The target is a Cro/C1-type helix-turn-helix domain protein, from a family known for binding DNA. Its site combines helices and connecting loops, with nonpolar side chains set among acidic and basic ones. The binder is an antibody Fv.

Target sequence: MTTTYKKARLRAKLKLADASEIIGIDEKDLGRIEKGIVKPSLFILKRMAYKYRVTTDYLLGVQL

Starting binder: VH: QVQLQQSGPRLVRPSQTLSLTCAISGDPSSSRARIRSWIRQSPSRGLEWLGRTYIRVSGDDDYAVSVKSRITVNPDTSRNQFTLQLNSVTPEDTALYYCARVVSYSLQYSFIFDYWGQGTLVTVSS VL: QSALTQPASVSGSPGQSITISCTGTSSDFGDDDVVSWYQQHPDKAPKVLLYEDSKRASGVSSRFSGSKSGNTASLTISGLQAEDQADYHCSSVLFPITTVFGGGTKLTVL

In silico complex, binder last:
């Protein structure tokens, strides 16, 4: 299952390895987050939003 | 065995630029430890992180707020080196400067300084 | 800099256990933040002991253990030995990018 995490990375034009470096997590774990296998911590979620220049709502798929 | 070797001047005059170089040897090219950092230590402030550079991604370097306007960390992958430049130094920049290799593991993100240089004591004085 | 507070010194006798605390002072520091610990002998660079609150770095004795609850992390050294006499620094990353260190704790083994 592809999540909005992967979409955000691709919008930022980052390869998986490069994104994992600037977020500060292991590349394998970022891949697992993008596949919906594991959830990021709140810190990692906020770092993803910061580095990808998107909102946390976008990453979580929250539409109100 | 990963080794970080520092070089650079030990005395710098106020208002000048402090420049240090860190050379890395023994680090496999397949290593996922591709972040580089500078840290300094003084009696008054203890250990103080200055900044980090991401070797694979240009333009995303992070710097401590206290030095952000004056600092640059530059990788030189062709020489397996990275440099610190700190502009407009004052005596408050007197410290023992360390370079370090940075590793991040797992989902619980923690920039870990797993190998450190030997330290360079830099004195800023007239 | 003082974003993480540590006691200035602790002491113990050989064979005892001691605990060093590290407390975040910012309202943004809490359950989702992790702490690393470094050991520094005199005139030497720091060496990583623990990361992610409780995980030991490669080659670190199981005598070193860690935990974190809320805004406070703890490093525990069991079976205290003379060579454990050193400075101990906690570290964390504050959102968004800032690495911080505690003020350091001097451990004396008596």
């Amino acid at each position: 299952m592809t999540t909005t995490y992967k979409k955000a990375r691709l919008r930022a034009k980052l390869k998986l390895a490069d994104a994992s470096e600037i977020i500060g997590i292991d590349e394998k774990d970022l891949g697992r987050i993008e596949k919906g296998i594991v959830k990021p911590s709140l810190f990692i979620l906020k770092r993803m939003a910061y580095k990808y220049r998107v909102t946390t709502d976008y990453l979580l798929g929250v539409q109100l | 065995q990963v080794q970080l070797q520092q070089s650079g001047p030990r005395l710098v005059r106020p208002s000048q630029t402090l420049s240090l170089t860190c050379a890395i040897s023994g680090d496999p090219s397949s290593s996922r430890a591709r972040i580089r950092s500078w840290i300094r230590q003084s009696p008054s402030r203890g250990l103080e992180w200055l900044g980090r550079t991401y070797i694979r991604v240009s333009g995303d370097d992070d710097y401590a707020v206290s030095v952000k306007s004056r600092i640059t960390v530059n990788p030189d992958t062709s020489r397996n080196q990275f440099t610190l430049q700190l502009n407009s130094v004052t005596p408050e920049d007197t410290a023992l400067y360390y370079c370090a290799r940075v590793v991040s593991y797992s989902l619980q993100y923690s920039f870990i300084f797993d190998y450190w240089g030997q330290g360079t004591l830099v004195t800023v004085s007239s | 800099q003082s974003a993480l507070t540590q006691p200035a010194s602790v002491s113990g006798s050989p064979g005892q256990s001691i605990t060093i605390s590290c407390t975040g002072t910012s309202s943004d520091f809490g359950d989702d933040d992790v702490v690393s610990w470094y050991q520094q002998h005199p005139d030497k660079a720091p060496k990583v002991l623990l990361y992610e609150d409780s995980k030991r770095a490669s080659g670190v004795s199981s005598r070193f253990s860690g935990s974190k609850s809320g805004n406070t992390a703890s490093l525990t050294i069991s079976g205290l030995q003379a060579e454990d006499q050193a400075d101990y620094h906690c570290s964390s990353v504050l959102f968004p990018i800032t690495t911080v260190f505690g003020g350091g704790t001097k451990l004396t083994v008596l």

Binder residues carry H: for the heavy chain or L: for the light chain, numbered sequentially along each; target residues have no prefix. Initially, CDR-H2 meets D18, E21, I22 and K51, CDR-H3 reaches from G24 to R47, and CDR-L3 lies against F43, K46, R47 and Y50. All structures and outcomes here are computed, and none has been confirmed by experiment. Each step edits the parent sequence, meaning the best design so far.

The first step, H:S106K in CDR-H3, brings essentially no change in predicted affinity. Serine only grazes I25, D26 and D29, and lysine stays similarly peripheral, pairing with neither aspartate. Elsewhere, a salt bridge from H:R34 to E21 appears while one from H:R32 to D26 disappears. Placing a positive charge near acidic residues does not ensure an ion pair. The edit is dropped.

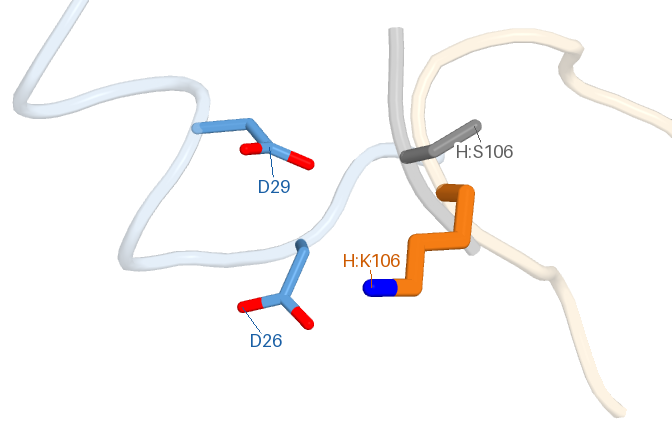
H:S106K beside target D26 and D29, with the old side chain in gray, the new one in orange and target residues in blue. Each close-up shows one of several predicted models, with close polar atoms joined by dashes; the discussion ignores those that don't recur across predictions.

Versus the parent sequence, H:Y54R in CDR-H2 is predicted to bind far worse. Tyrosine rests against E21 and I22 and hydrogen-bonds to R47. The arginine cannot be placed reliably, so any explanation is tentative: it removes an aromatic surface and may bring positive charge too near R47 and K51. Tyrosine stays.

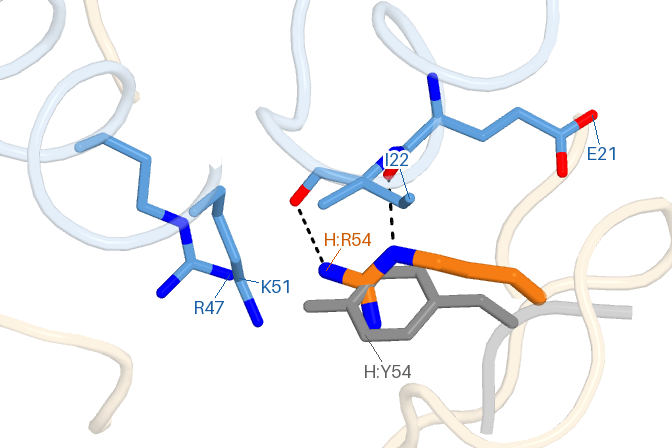
H:Y54R with target E21, I22, R47 and K51.

Together, H:S104T and H:Y109P in CDR-H3 are predicted to leave binding about unchanged. Threonine still touches G24 but lacks serine's hydrogen bond to its backbone. Proline keeps the tyrosine's contacts with F43 and I44 while giving up I23, G24 and R47. The tyrosine's wider reach seems dispensable, although the two edits could be offsetting each other. The pair is not kept.

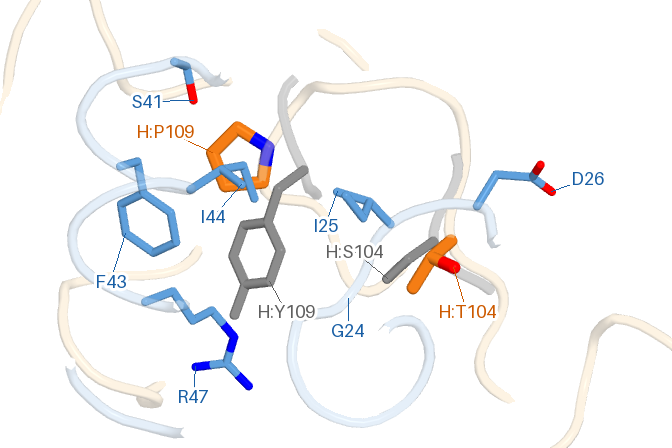
H:S104T and H:Y109P among target G24, I25, D26, S41, F43, I44 and R47.

The next step pairs H:Y109P with L:V93L in CDR-L3, and the variant is computed to bind tighter than the parent sequence. Proline sits against G24, F43 and I44, while leucine, like valine before it, meets F43. The gain comes despite the loss of hydrogen bonds to R47 from both H:Y109 and H:Y54, which suggests that nonpolar fit around F43 can outweigh them. Both edits are carried forward.

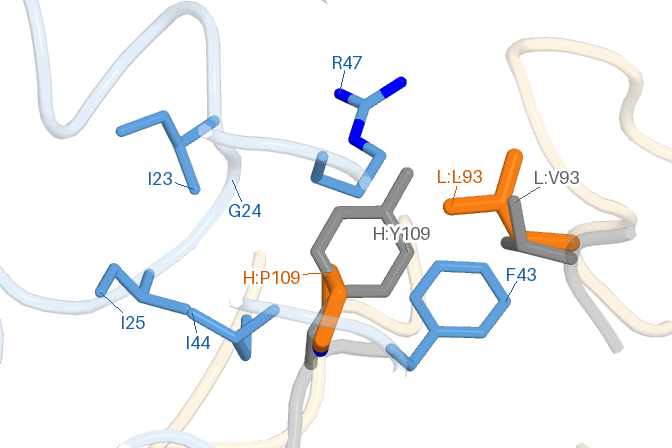
H:Y109P and L:V93L with target I23, G24, I25, F43, I44 and R47.

A variant with H:R56S in CDR-H2 and L:F95E in CDR-L3 is expected to bind less tightly than the parent sequence. Serine hydrogen-bonds to E21 but loses arginine's salt bridge to D18. Glutamate only brushes F43, where phenylalanine covered F43, K46 and Y50. Either the missing ion pair or the missing aromatic contact could be responsible, and both edits are discarded.

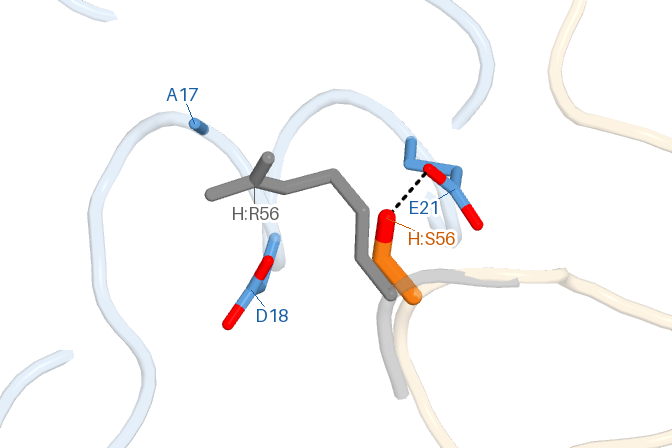
H:R56S near target A17, D18 and E21.

Variant H:P109N shows little change in modelled affinity. Asparagine retains F43 but loses proline's contacts with G24 and I44, while the backbone of H:L107 gains a hydrogen bond to S41. The loop may be making up for lost packing with a polar contact nearby. Proline remains.

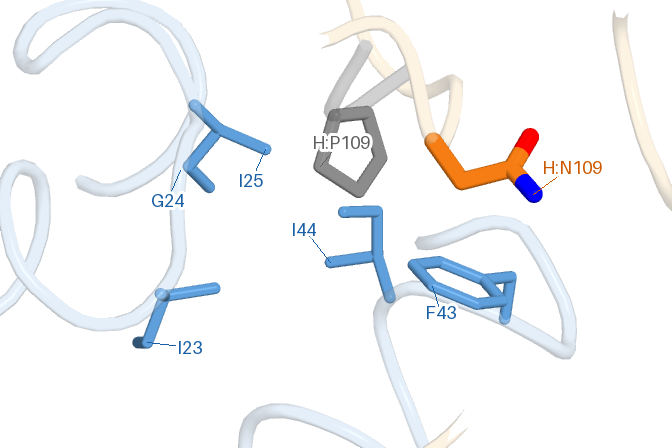
H:P109N with target I23, G24, I25, F43 and I44.

Versus the parent sequence, H:R56K combined with L:D32S in CDR-L1 is predicted to bind worse. Lysine preserves the charge but forms no salt bridge with D18 and scarcely reaches E21. Serine gives up aspartate's contact with L42. Both replacements of H:R56 thus lose the D18 pairing, hinting that arginine's reach and forked tip matter, though neither is tested alone. The parent sequence stands.

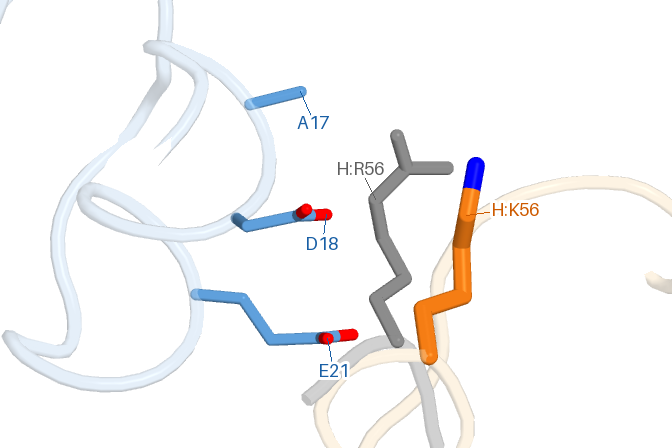
H:R56K beside target A17, D18 and E21.

H:D60Y in CDR-H2 and L:I97P in CDR-L3 are together predicted to make a better binder. Tyrosine keeps aspartate's contact with I22 and the backbone hydrogen bond to K51, and adds packing against L14 and K51. Proline holds on to Y50 and adds R47, although neighbouring L:P96 loses its backbone hydrogen bond to R47. A ring plausibly suits the nonpolar surface of L14, I22 and the K51 stem, but the credit cannot be divided. Both edits join the parent sequence.

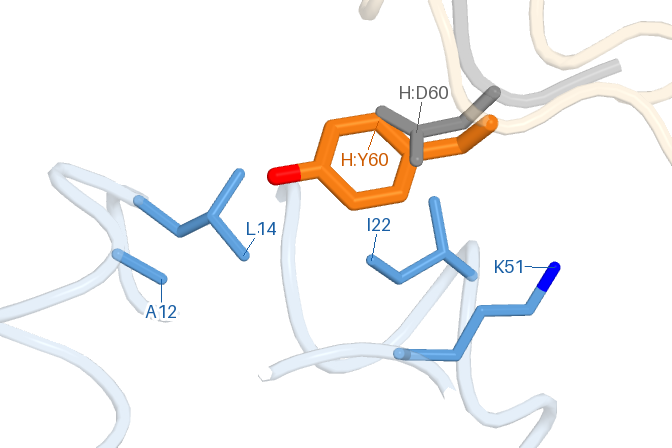
H:D60Y with target A12, L14, I22 and K51.

With the reversion L:L93V, computed binding is weaker than for the parent sequence. Both side chains touch F43, so their contact partners do not explain the difference; leucine's extra length may give a closer fit. This step isolates one half of the earlier pairing with H:Y109P and supports a contribution from leucine, which is retained.

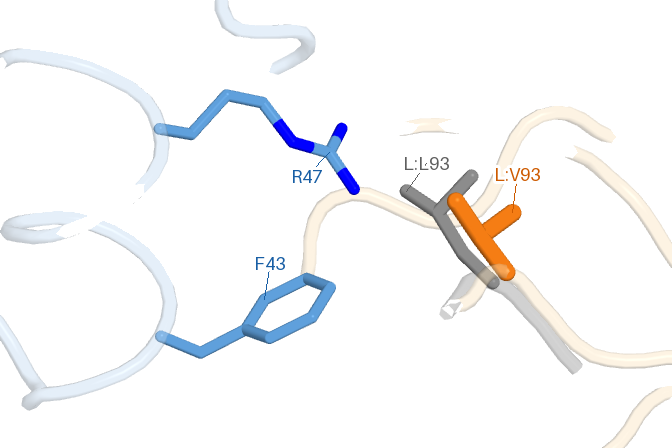
L:L93V next to target F43 and R47.

Taken alone, H:Y105G in CDR-H3 is expected to bind more tightly than the parent sequence. The large tyrosine only skims G24 and D26, whereas glycine forms backbone-to-backbone hydrogen bonds with both. The H:S106 backbone also pairs with that of D26, and the H:L107 backbone bonds to D29, although H:S104 loses its hydrogen bond to G24. Removing the side chain probably lets the main chain settle against the target loop. Glycine is carried forward.

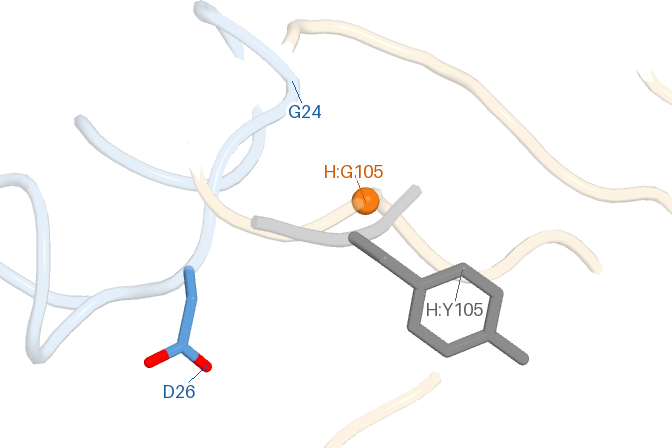
H:Y105G beside target G24 and D26.

Variant L:D32N gives no appreciable change in predicted affinity. Aspartate lies at the fringe of S41, L42 and F43, and its neutral counterpart rests more fully on F43. Neither the charge nor the added contact seems to count for much at this edge, and the edit is set aside.

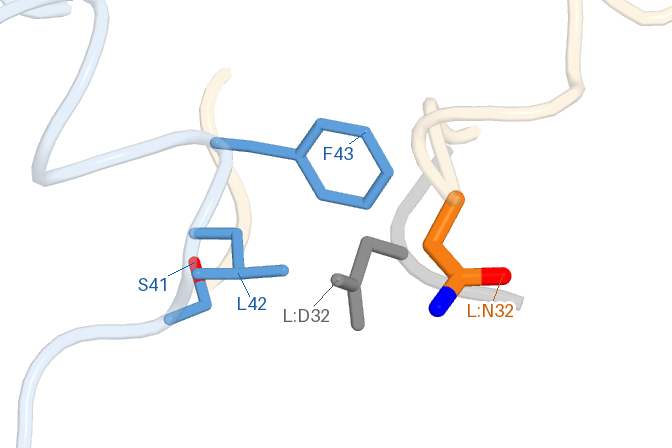
L:D32N with target S41, L42 and F43.

Versus the parent sequence, H:S104V is predicted to bind better. Serine at this stage touches G24 and hydrogen-bonds to the I25 backbone. Valine trades that bond for packing across E21, G24 and I25. Elsewhere, L:F95 regains F43 and H:G105 loses its bond to G24. A compact, branched nonpolar group appears to suit this surface better than serine's hydroxyl. Valine enters the parent sequence.

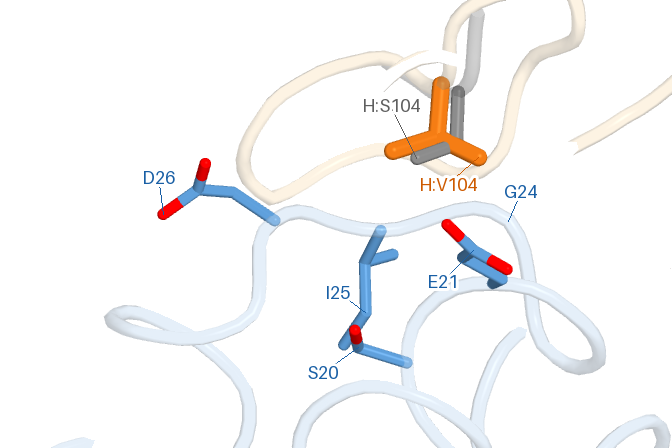
H:S104V among target S20, E21, G24, I25 and D26.

H:G105K with L:F95D is predicted to leave the binder about as strong as before. Lysine loses glycine's backbone bond to D26. Aspartate gives up the ring's packing against K46, R47 and Y50, but keeps F43 and forms a salt bridge with K46, which the earlier glutamate did not. That ion pair, along with a new hydrogen bond from H:Q108 to S41, may balance the losses. Neither edit is adopted.

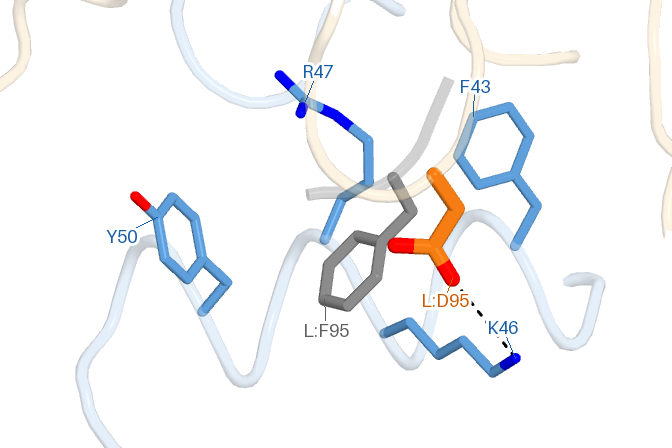
L:F95D with target F43, K46, R47 and Y50.

When H:V104L accompanies H:Q108N in CDR-H3, computed binding is far weaker than for the parent sequence. Leucine touches E21 and G24 but loses I25, while glutamine and asparagine alike make only glancing contact. These modest differences do not account for so large a drop. Leucine may fit poorly where valine sits, or asparagine may disturb the loop. Both are dropped.

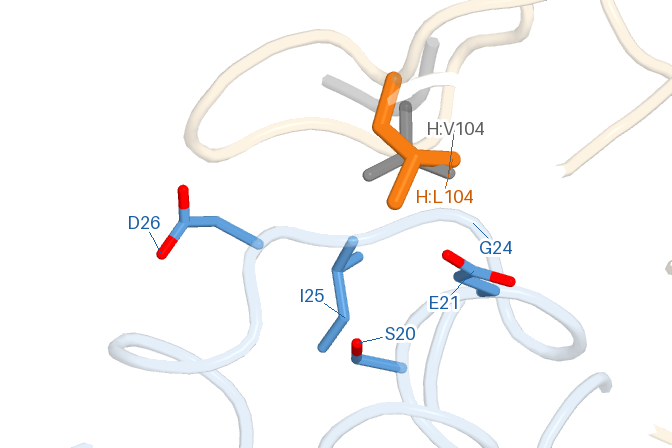
H:V104L near target S20, E21, G24, I25 and D26.

A variant with H:V104Y and the CDR-L1 edit L:D33F is expected to bind far less tightly than the parent sequence. Tyrosine keeps valine's partners and adds D26, so touching more residues is no assurance of a better fit. Phenylalanine finds no stable contact where aspartate grazed F43, and L:F95 loses F43 too. Crowding at H:104 would fit both the leucine and tyrosine results, but each comes with a second edit. The parent sequence is kept.

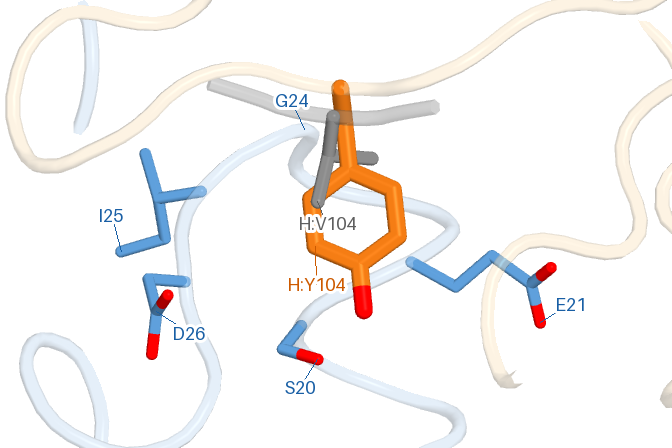
H:V104Y with target S20, E21, G24, I25 and D26.

The best design overall therefore carries H:D60Y, H:S104V, H:Y105G, H:Y109P, L:V93L and L:I97P. It is predicted to bind far better than the starting design, and its interface is modelled with confidence.

Final binder: VH: QVQLQQSGPRLVRPSQTLSLTCAISGDPSSSRARIRSWIRQSPSRGLEWLGRTYIRVSGYDDYAVSVKSRITVNPDTSRNQFTLQLNSVTPEDTALYYCARVVVGSLQPSFIFDYWGQGTLVTVSS VL: QSALTQPASVSGSPGQSITISCTGTSSDFGDDDVVSWYQQHPDKAPKVLLYEDSKRASGVSSRFSGSKSGNTASLTISGLQAEDQADYHCSSLLFPPTTVFGGGTKLTVL

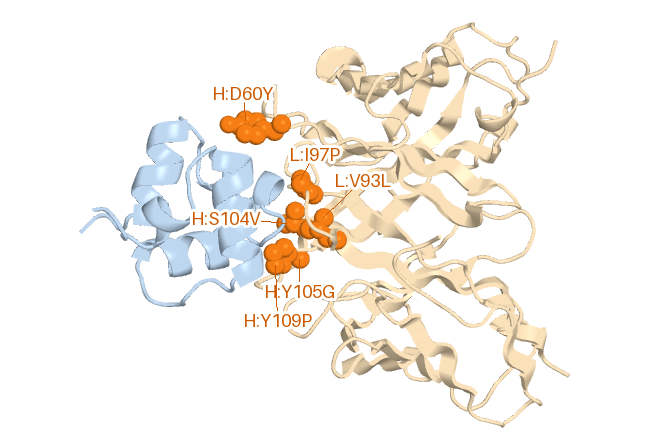
The whole final complex, with the target in pale blue, the binder in pale orange and side chains that differ from the start as orange spheres.

Against this target, the predictions favor a CDR-H3 whose main chain lies along G24 to D29, with backbone hydrogen bonds from H:G105, H:S106, H:L107 and H:S110. Single edits support a compact nonpolar valine at H:104 and glycine over tyrosine at H:105. Around F43, I44, R47 and Y50, the predictions favor nonpolar cover, most clearly leucine at L:93, accompanied by H:P109, L:F95 and L:P97. There is some latitude here: asparagine is tolerated at H:109, as is aspartate at L:95 together with lysine at H:105.

On the CDR-H2 side, the favored arrangement has tyrosines at H:54 and H:60 against I22, arginine at H:56 paired with D18, and the unedited framework residue H:D62 paired with K51. The predictions argue against arginine at H:54 and valine at L:93 and, less certainly because the edits come in pairs, against replacing H:R56 or enlarging H:V104. Changes of charge at the peripheral H:106 and L:32 offer no predicted benefit.